Side-chain substitutions in a minibinder against a bacterial hypoxanthine phosphoribosyltransferase

The site on this bacterial hypoxanthine phosphoribosyltransferase posed a problem of mixed chemistry. A helix bearing both acidic and basic side chains lay beside strands and loops with hydrophobic residues and accessible backbone groups. A binder had to cover the greasy parts while finding partners for the polar ones.

Target sequence: MSSQPRLHPLFARQEIEAAVNRLAAEVRQDYHDKCPLLIGVLKGAFIFMSDLVRRLDFPLEVDFVRLSSYGRGRQSSGRIKLVGALTSEVKGRDVLVIEDIVDTGLTIAFLLDYLKKKKPNSLKLCTLTDKPSRRQVAVTIDYLGLTVPDKFVVGYGLDWDEKFRNLPEIYYLEGELGR

Starting binder, 68 residues: QSEFDEALAPVLSAKNFNQYYSHIGRLQKLAQKNPELGEKYMEKAFERAAELRELVKASGEDPSSSSQ

Backbone model:
Amino acid sequence: MSSQPRLHPLFARQEIEAAVNRLAAEVRQDYHDKCPLLIGVLKGAFIFMSDLVRRLDFPLEVDFVRLSSYGRGRQSSGRIKLVGALTSEVKGRDVLVIEDIVDTGLTIAFLLDYLKKKKPNSLKLCTLTDKPSRRQVAVTIDYLGLTVPDKFVVGYGLDWDEKFRNLPEIYYLEGELGR
Amino acid sequence: QSEFDEALAPVLSAKNFNQYYSHIGRLQKLAQKNPELGEKYMEKAFERAAELRELVKASGEDPSSSSQ
């Protein structure tokens, strides 16, 4: 028997579209002449990444990374590991990381440190959502779309147990599900 | 503090999500630099977004895109 959580609307499609339009304009202003390397963090950022880049009418390159957490994250193993290697050269590039959500900051801090060691020309962070209530490490977000409350959010790429990524809007789940 | 008031004003007066989200970015950046004061100001912005969502529910459309 499947216990389905209740979904409560948080951000309508129109809100997401307005936020993505603004982010695209900000990124275009800063990067239109730099041929930046945009690195999406799979799997959650794939929808946001696809919508964002289609608004960036200038030369750019796209790559992706996938991060994993060994040990299920419930106890001794909270380590973050890059799964697979980037196929793109990072050294000397203007790099923009595209993330779906920043909450504790641990995942993105690991990725930014990893990328800094490859000596890009510049390195900045764009996230669709931010949950500052859960922050554990300091993170500078250069392009921020939506600020979310202390709720577990799903939709528009964000998941619960690989479910709900395909929802066109963002919802929060009733109760705390650990995110 | 007067920077926060200036950034919040157009957010609170926004009549639709396009206006709201075109202005929220400045406030969000200020809040990153001053989290304590930022939290207070972002709460007011959240309340305005909630008001706009209620208007969309009541009309079934974005207030600024009304065909009337």

All structures and changes in binding described here came from computation, not from measurement.

In the starting model, the binder's second helix supplied most of the contacts. Its Phe17 lay against target Glu15. Its Tyr21 hydrogen-bonded to Glu15, packed against Glu15, Ala18, Ala19 and Leu146, and bonded through its backbone to target Arg22. Binder Gln28 hydrogen-bonded to Arg22 and the Gly145 backbone while resting on Leu144, and binder Gln32 touched Ile141 and bonded to its backbone. From the third helix, Phe46 met target Thr147, while Arg53 formed a salt bridge with Glu15 and a hydrogen bond to the target's Leu10 backbone. This design served as the initial lead.

The first variant changed binder glutamine 32 to proline, and predicted affinity fell sharply. Gln32 had held the target loop at Ile141, whereas the variant could not be placed reliably on the target. Proline cannot donate a hydrogen bond and tends to distort helices, and either property may have contributed.

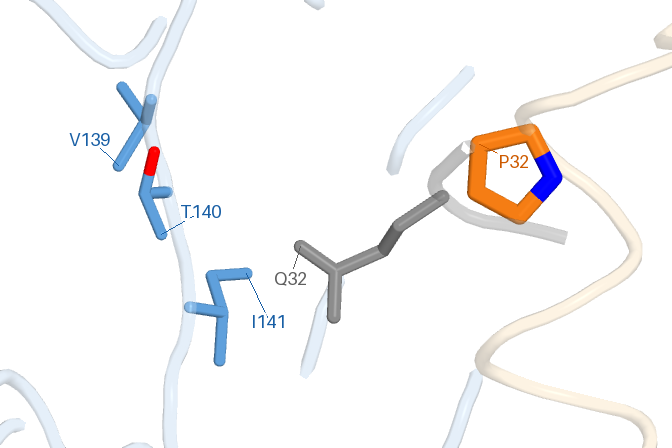
Glutamine 32 to proline near target Val139, Thr140 and Ile141, with the old side chain gray, the new one orange and target residues blue. Each close-up shows one of several predicted models, with close polar atoms joined by dashes; the text follows the consensus of the predictions, so the two can differ.

Changing binder methionine 42 to glutamine was predicted to stabilize the complex. Methionine had only grazed target Thr147, but glutamine packed against it and formed a hydrogen bond, a plausible benefit of placing an amide beside a threonine. Binder Phe46 also shifted from Thr147 to target Leu10 and Phe11. This variant became the current lead.

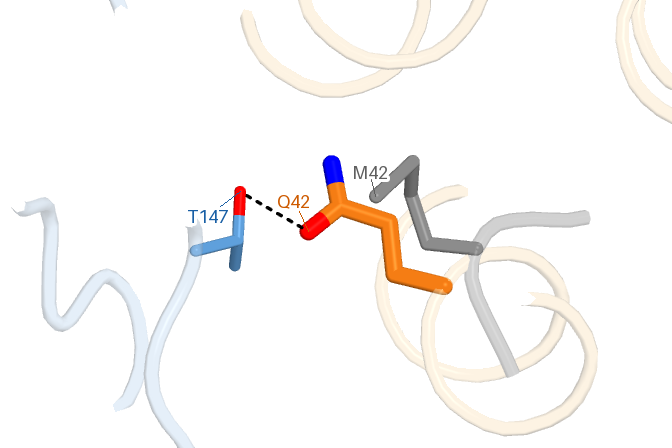
Methionine 42 to glutamine, shown with target Thr147.

Binder serine 22 to glycine, together with isoleucine 24 to valine, was predicted to be tolerated, with no clear gain. Both positions only brushed target Arg22 before and after, so trimming them apparently removed little of value. Binder Phe46 returned from Leu10 and Phe11 to Thr147. Neither substitution was kept.

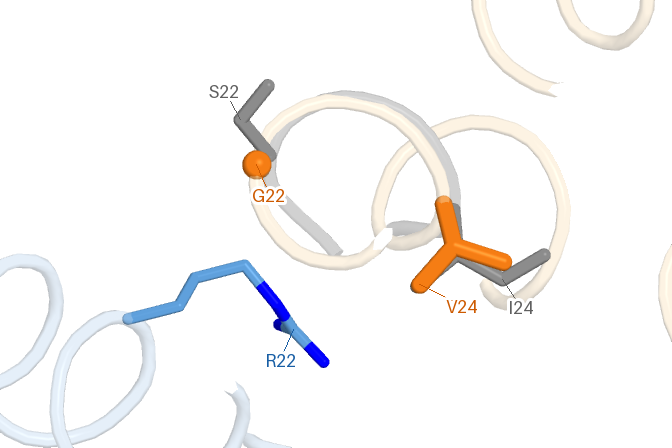
Serine 22 to glycine and isoleucine 24 to valine, with target Arg22.

The next variant combined binder serine 22 to phenylalanine with glutamine 42 to methionine, and predicted affinity stayed about level. The new ring scarcely reached target Arg22, and methionine gave up the hydrogen bond and packing at Thr147. Meanwhile, binder Gln28 gained hydrogen bonds to Thr147 and the Leu144 backbone, perhaps in compensation, and Phe46 again left Leu10 and Phe11 for Thr147. The current lead stood.

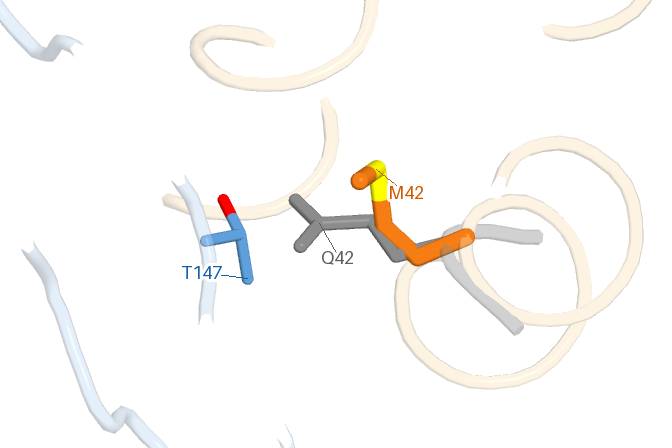
Glutamine 42 to methionine beside target Thr147.

On its own, binder serine 22 to phenylalanine was neutral by the score. Like serine, the ring made only glancing contact with target Arg22, and binder Phe46 lost touch with Phe11. Position 22 thus seemed indifferent to size. The similar result with either methionine or glutamine at 42 also suggested that glutamine's advantage depended on context. The substitution was not adopted.

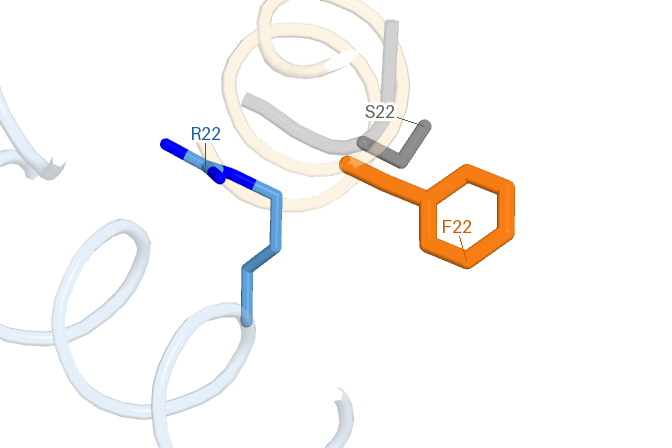
Serine 22 to phenylalanine beside target Arg22.

A variant with binder lysine 29 to glutamine and glutamine 32 to methionine was predicted to bind more weakly, and was set aside. No dependable model of the complex emerged. Methionine could not reproduce the hydrogen bond from Gln32 to the target's Ile141 backbone, and glutamine removed a positive charge at the fringe of target Asp142. Either loss could have mattered.

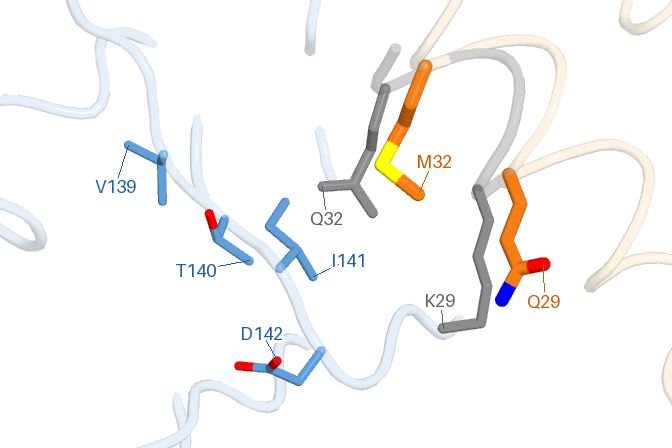
Glutamine 32 to methionine and lysine 29 to glutamine, with target Val139, Thr140, Ile141 and Asp142.

Binder alanine 49 to glutamate was predicted to be severely damaging. Alanine had sat just within reach of target Glu15, and the variant had no well-defined placement. A larger side chain may have crowded this spot, with repulsion between the carboxylates a possible added cost. Ala49 was retained.

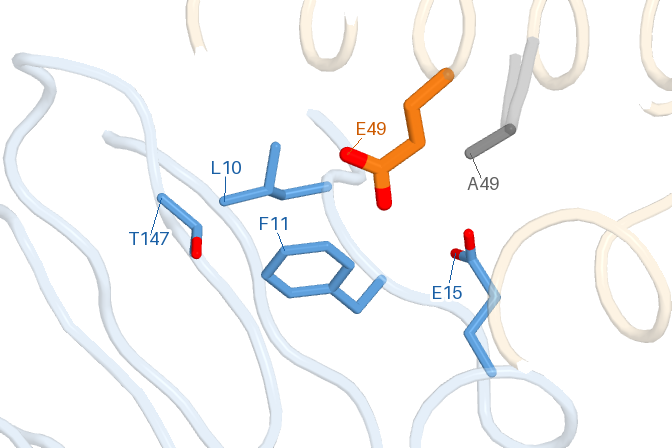
Alanine 49 to glutamate, with target Leu10, Phe11, Glu15 and Thr147.

With binder tyrosine 21 changed to aspartate, predicted affinity fell. Aspartate formed a salt bridge with target Arg22, packed against it and Ala18, and preserved the backbone hydrogen bond. However, it lost the hydrogen bond to Glu15 and the packing against Glu15, Ala19 and Leu146. The new charge pair apparently could not replace a broad ring with a polar tip, so Tyr21 stayed.

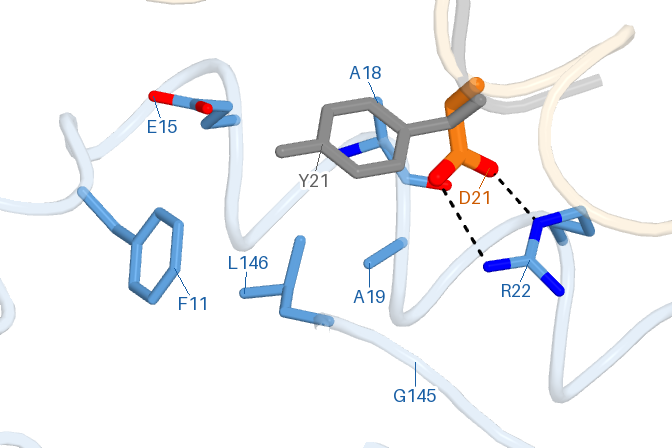
Tyrosine 21 to aspartate, with target Phe11, Glu15, Ala18, Ala19, Arg22, Gly145 and Leu146.

Binder lysine 29 to phenylalanine was inferior by the score and was dropped. Lysine had made marginal contact with target Asp142, while phenylalanine found no lasting partner. Both variants that removed this lysine had fared worse, consistent with a useful electrostatic attraction despite the slight contact.

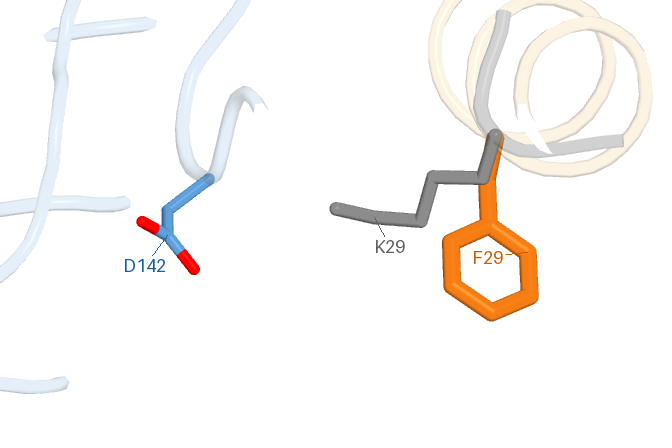
Lysine 29 to phenylalanine near target Asp142.

Binder serine 22 to phenylalanine, glutamine 32 to arginine and glycine 38 to leucine were then combined, and were predicted to destabilize the complex greatly. The binding arrangement became uncertain. Arginine can donate hydrogen bonds but might be too long to take glutamine's place at target Ile141, and leucine added bulk where glycine had made no stable target contact. Phe22 had been harmless alone, which cast suspicion on the other substitutions without separating them. None was kept.

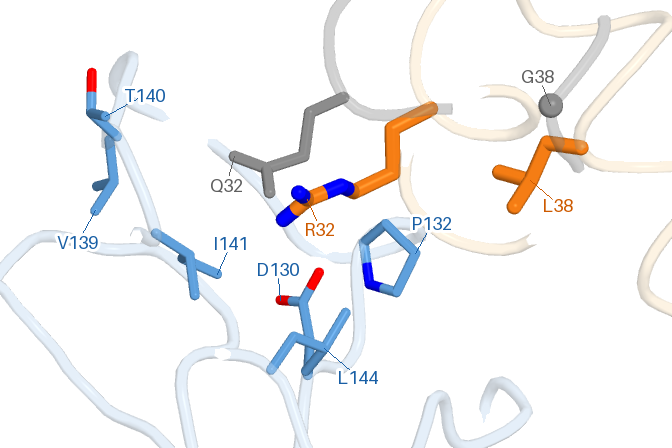
Glutamine 32 to arginine and glycine 38 to leucine, with target Asp130, Pro132, Val139, Thr140, Ile141 and Leu144.

Changing binder alanine 49 to tyrosine gave a design predicted to bind far more weakly, which was discarded. Again, no reliable complex was obtained. Since an acidic and an uncharged replacement had both fared badly, limited room near target Glu15 was a better shared explanation than charge.

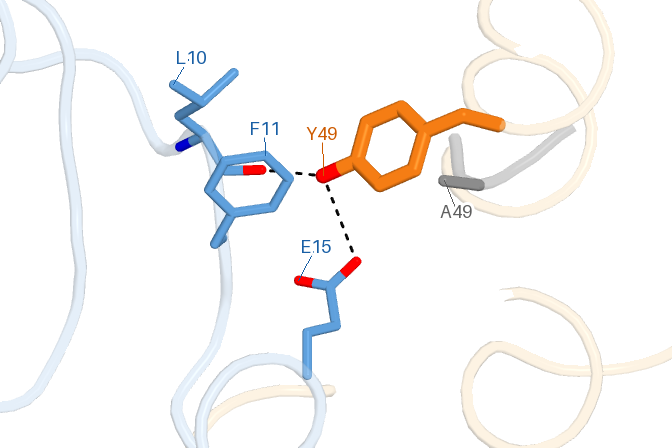
Alanine 49 to tyrosine, with target Leu10, Phe11 and Glu15.

For binder phenylalanine 17 to arginine, predicted affinity dropped steeply. In the current lead, the ring lay against target Gln14 and Glu15. Arginine might in principle have paired with that glutamate, yet the variant found no convincing position. The flat, nonpolar face of Phe17 probably suited these side chains' carbon atoms better, and it was retained.

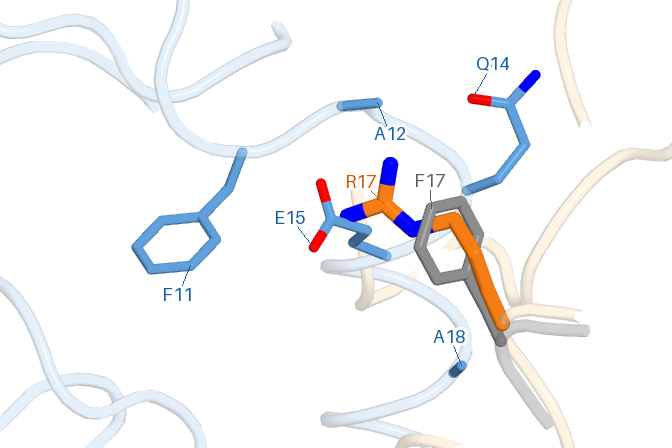
Phenylalanine 17 to arginine, laid onto the earlier design's pose, with target Phe11, Ala12, Gln14, Glu15 and Ala18.

Binder phenylalanine 46 to aspartate, paired with serine 64 to aspartate, was predicted to be advantageous. Neither aspartate held a persistent target contact. Packing against target Leu10 and Phe11 disappeared, as did the hydrogen bond from binder Gln42 to Thr147, so the contacts did not explain the gain. Both substitutions passed into the current lead.

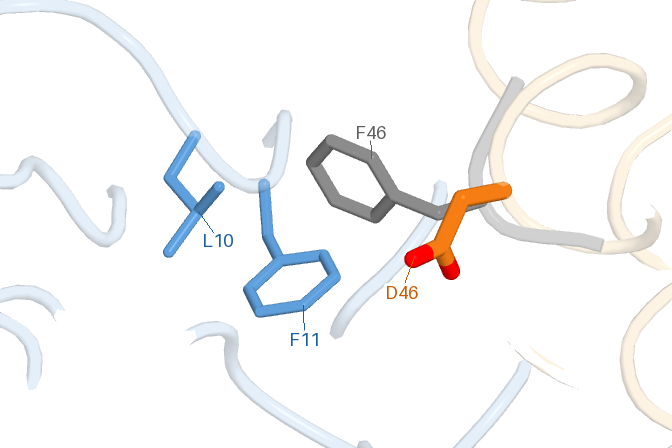
Phenylalanine 46 to aspartate, with target Leu10 and Phe11.

Reverting binder glutamine 42 to methionine and aspartate 64 to serine was predicted to destabilize the complex. Glutamine's packing against target Thr147 dwindled to a faint touch, while position 64 remained without a steady partner. The lost packing was a plausible cause, although a contribution from the charge at 64 could not be excluded. Gln42 and Asp64 stayed.

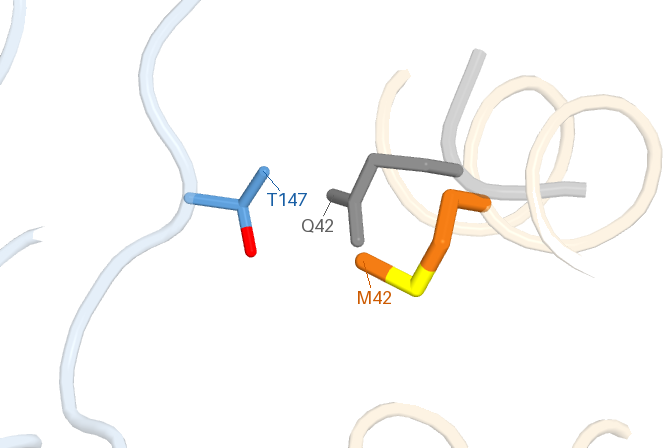
Glutamine 42 to methionine, shown with target Thr147.

A variant carrying binder serine 22 to phenylalanine and glycine 25 to alanine was far inferior by the score. Both original residues had skimmed target Arg22, and the variant could not be positioned with confidence. Enlarging both, about a helical turn apart, may have crowded the arginine, although alanine was not tested alone. The current lead was unchanged.

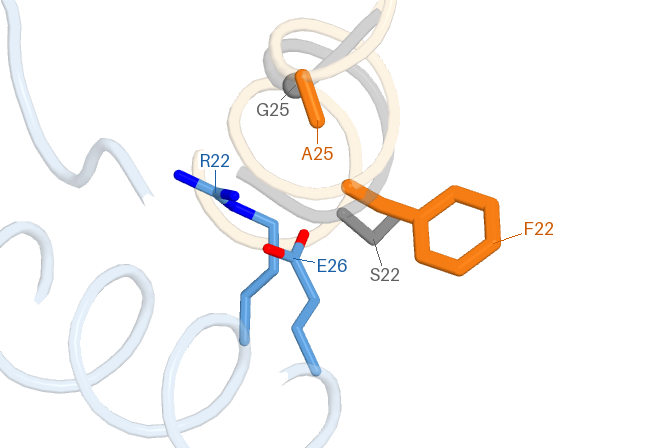
Glycine 25 to alanine and serine 22 to phenylalanine, with target Arg22 and Glu26.

With binder proline 10 to alanine, histidine 23 to arginine and glycine 25 to alanine together, predicted affinity rose greatly. Ala25 packed against target Arg22, which glycine had hardly reached. Positions 10 and 23 had no steady target contact before or after, although replacing proline and glycine with alanine could have firmed up the binder's helices. No single substitution could be credited. Because Ala25 also appeared in the preceding variant, its accompanying substitutions evidently mattered. This design became the current lead.

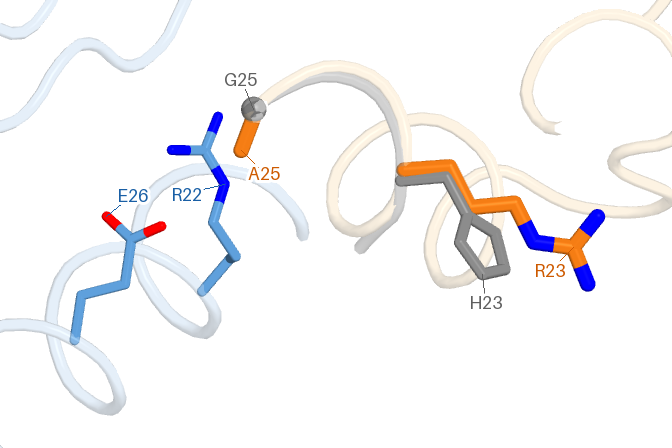
Glycine 25 to alanine and histidine 23 to arginine, with target Arg22 and Glu26.

That last variant was the best overall, with a confidently modelled interface and much tighter predicted binding than the start. It carried Ala10, Arg23, Ala25, Gln42, Asp46 and Asp64.

Final binder: QSEFDEALAAVLSAKNFNQYYSRIARLQKLAQKNPELGEKYQEKADERAAELRELVKASGEDPDSSSQ

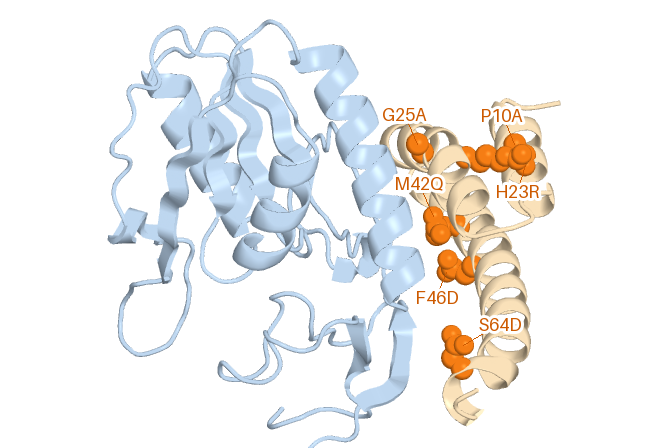
The whole final complex, with the target pale blue, the binder pale orange and side chains that differ from the start as orange spheres.

Overall, the predictions favored aromatic binder residues against the target helix: Phe17 over Gln14 and Glu15, and Tyr21 reaching from Glu15 across Ala18 and Ala19 to Leu146. Along the target loops, they favored glutamines, with Gln32 at the Ile141 backbone and, less consistently, Gln42 against Thr147. Binder Gln28, linking Arg22 to Gly145, and Arg53, pairing with Glu15, persisted in the models but were never varied. A small side chain suited binder position 49, lysine was preferred at 29 near target Asp142, and Ala25 fitted against Arg22 when accompanied by Ala10, Ser22 and Arg23. The ring at 46 appeared dispensable. The predictions argued against charged replacements at binder positions 17 and 21, bulk at 49, replacing Gln32, and combining Phe22 with Ala25.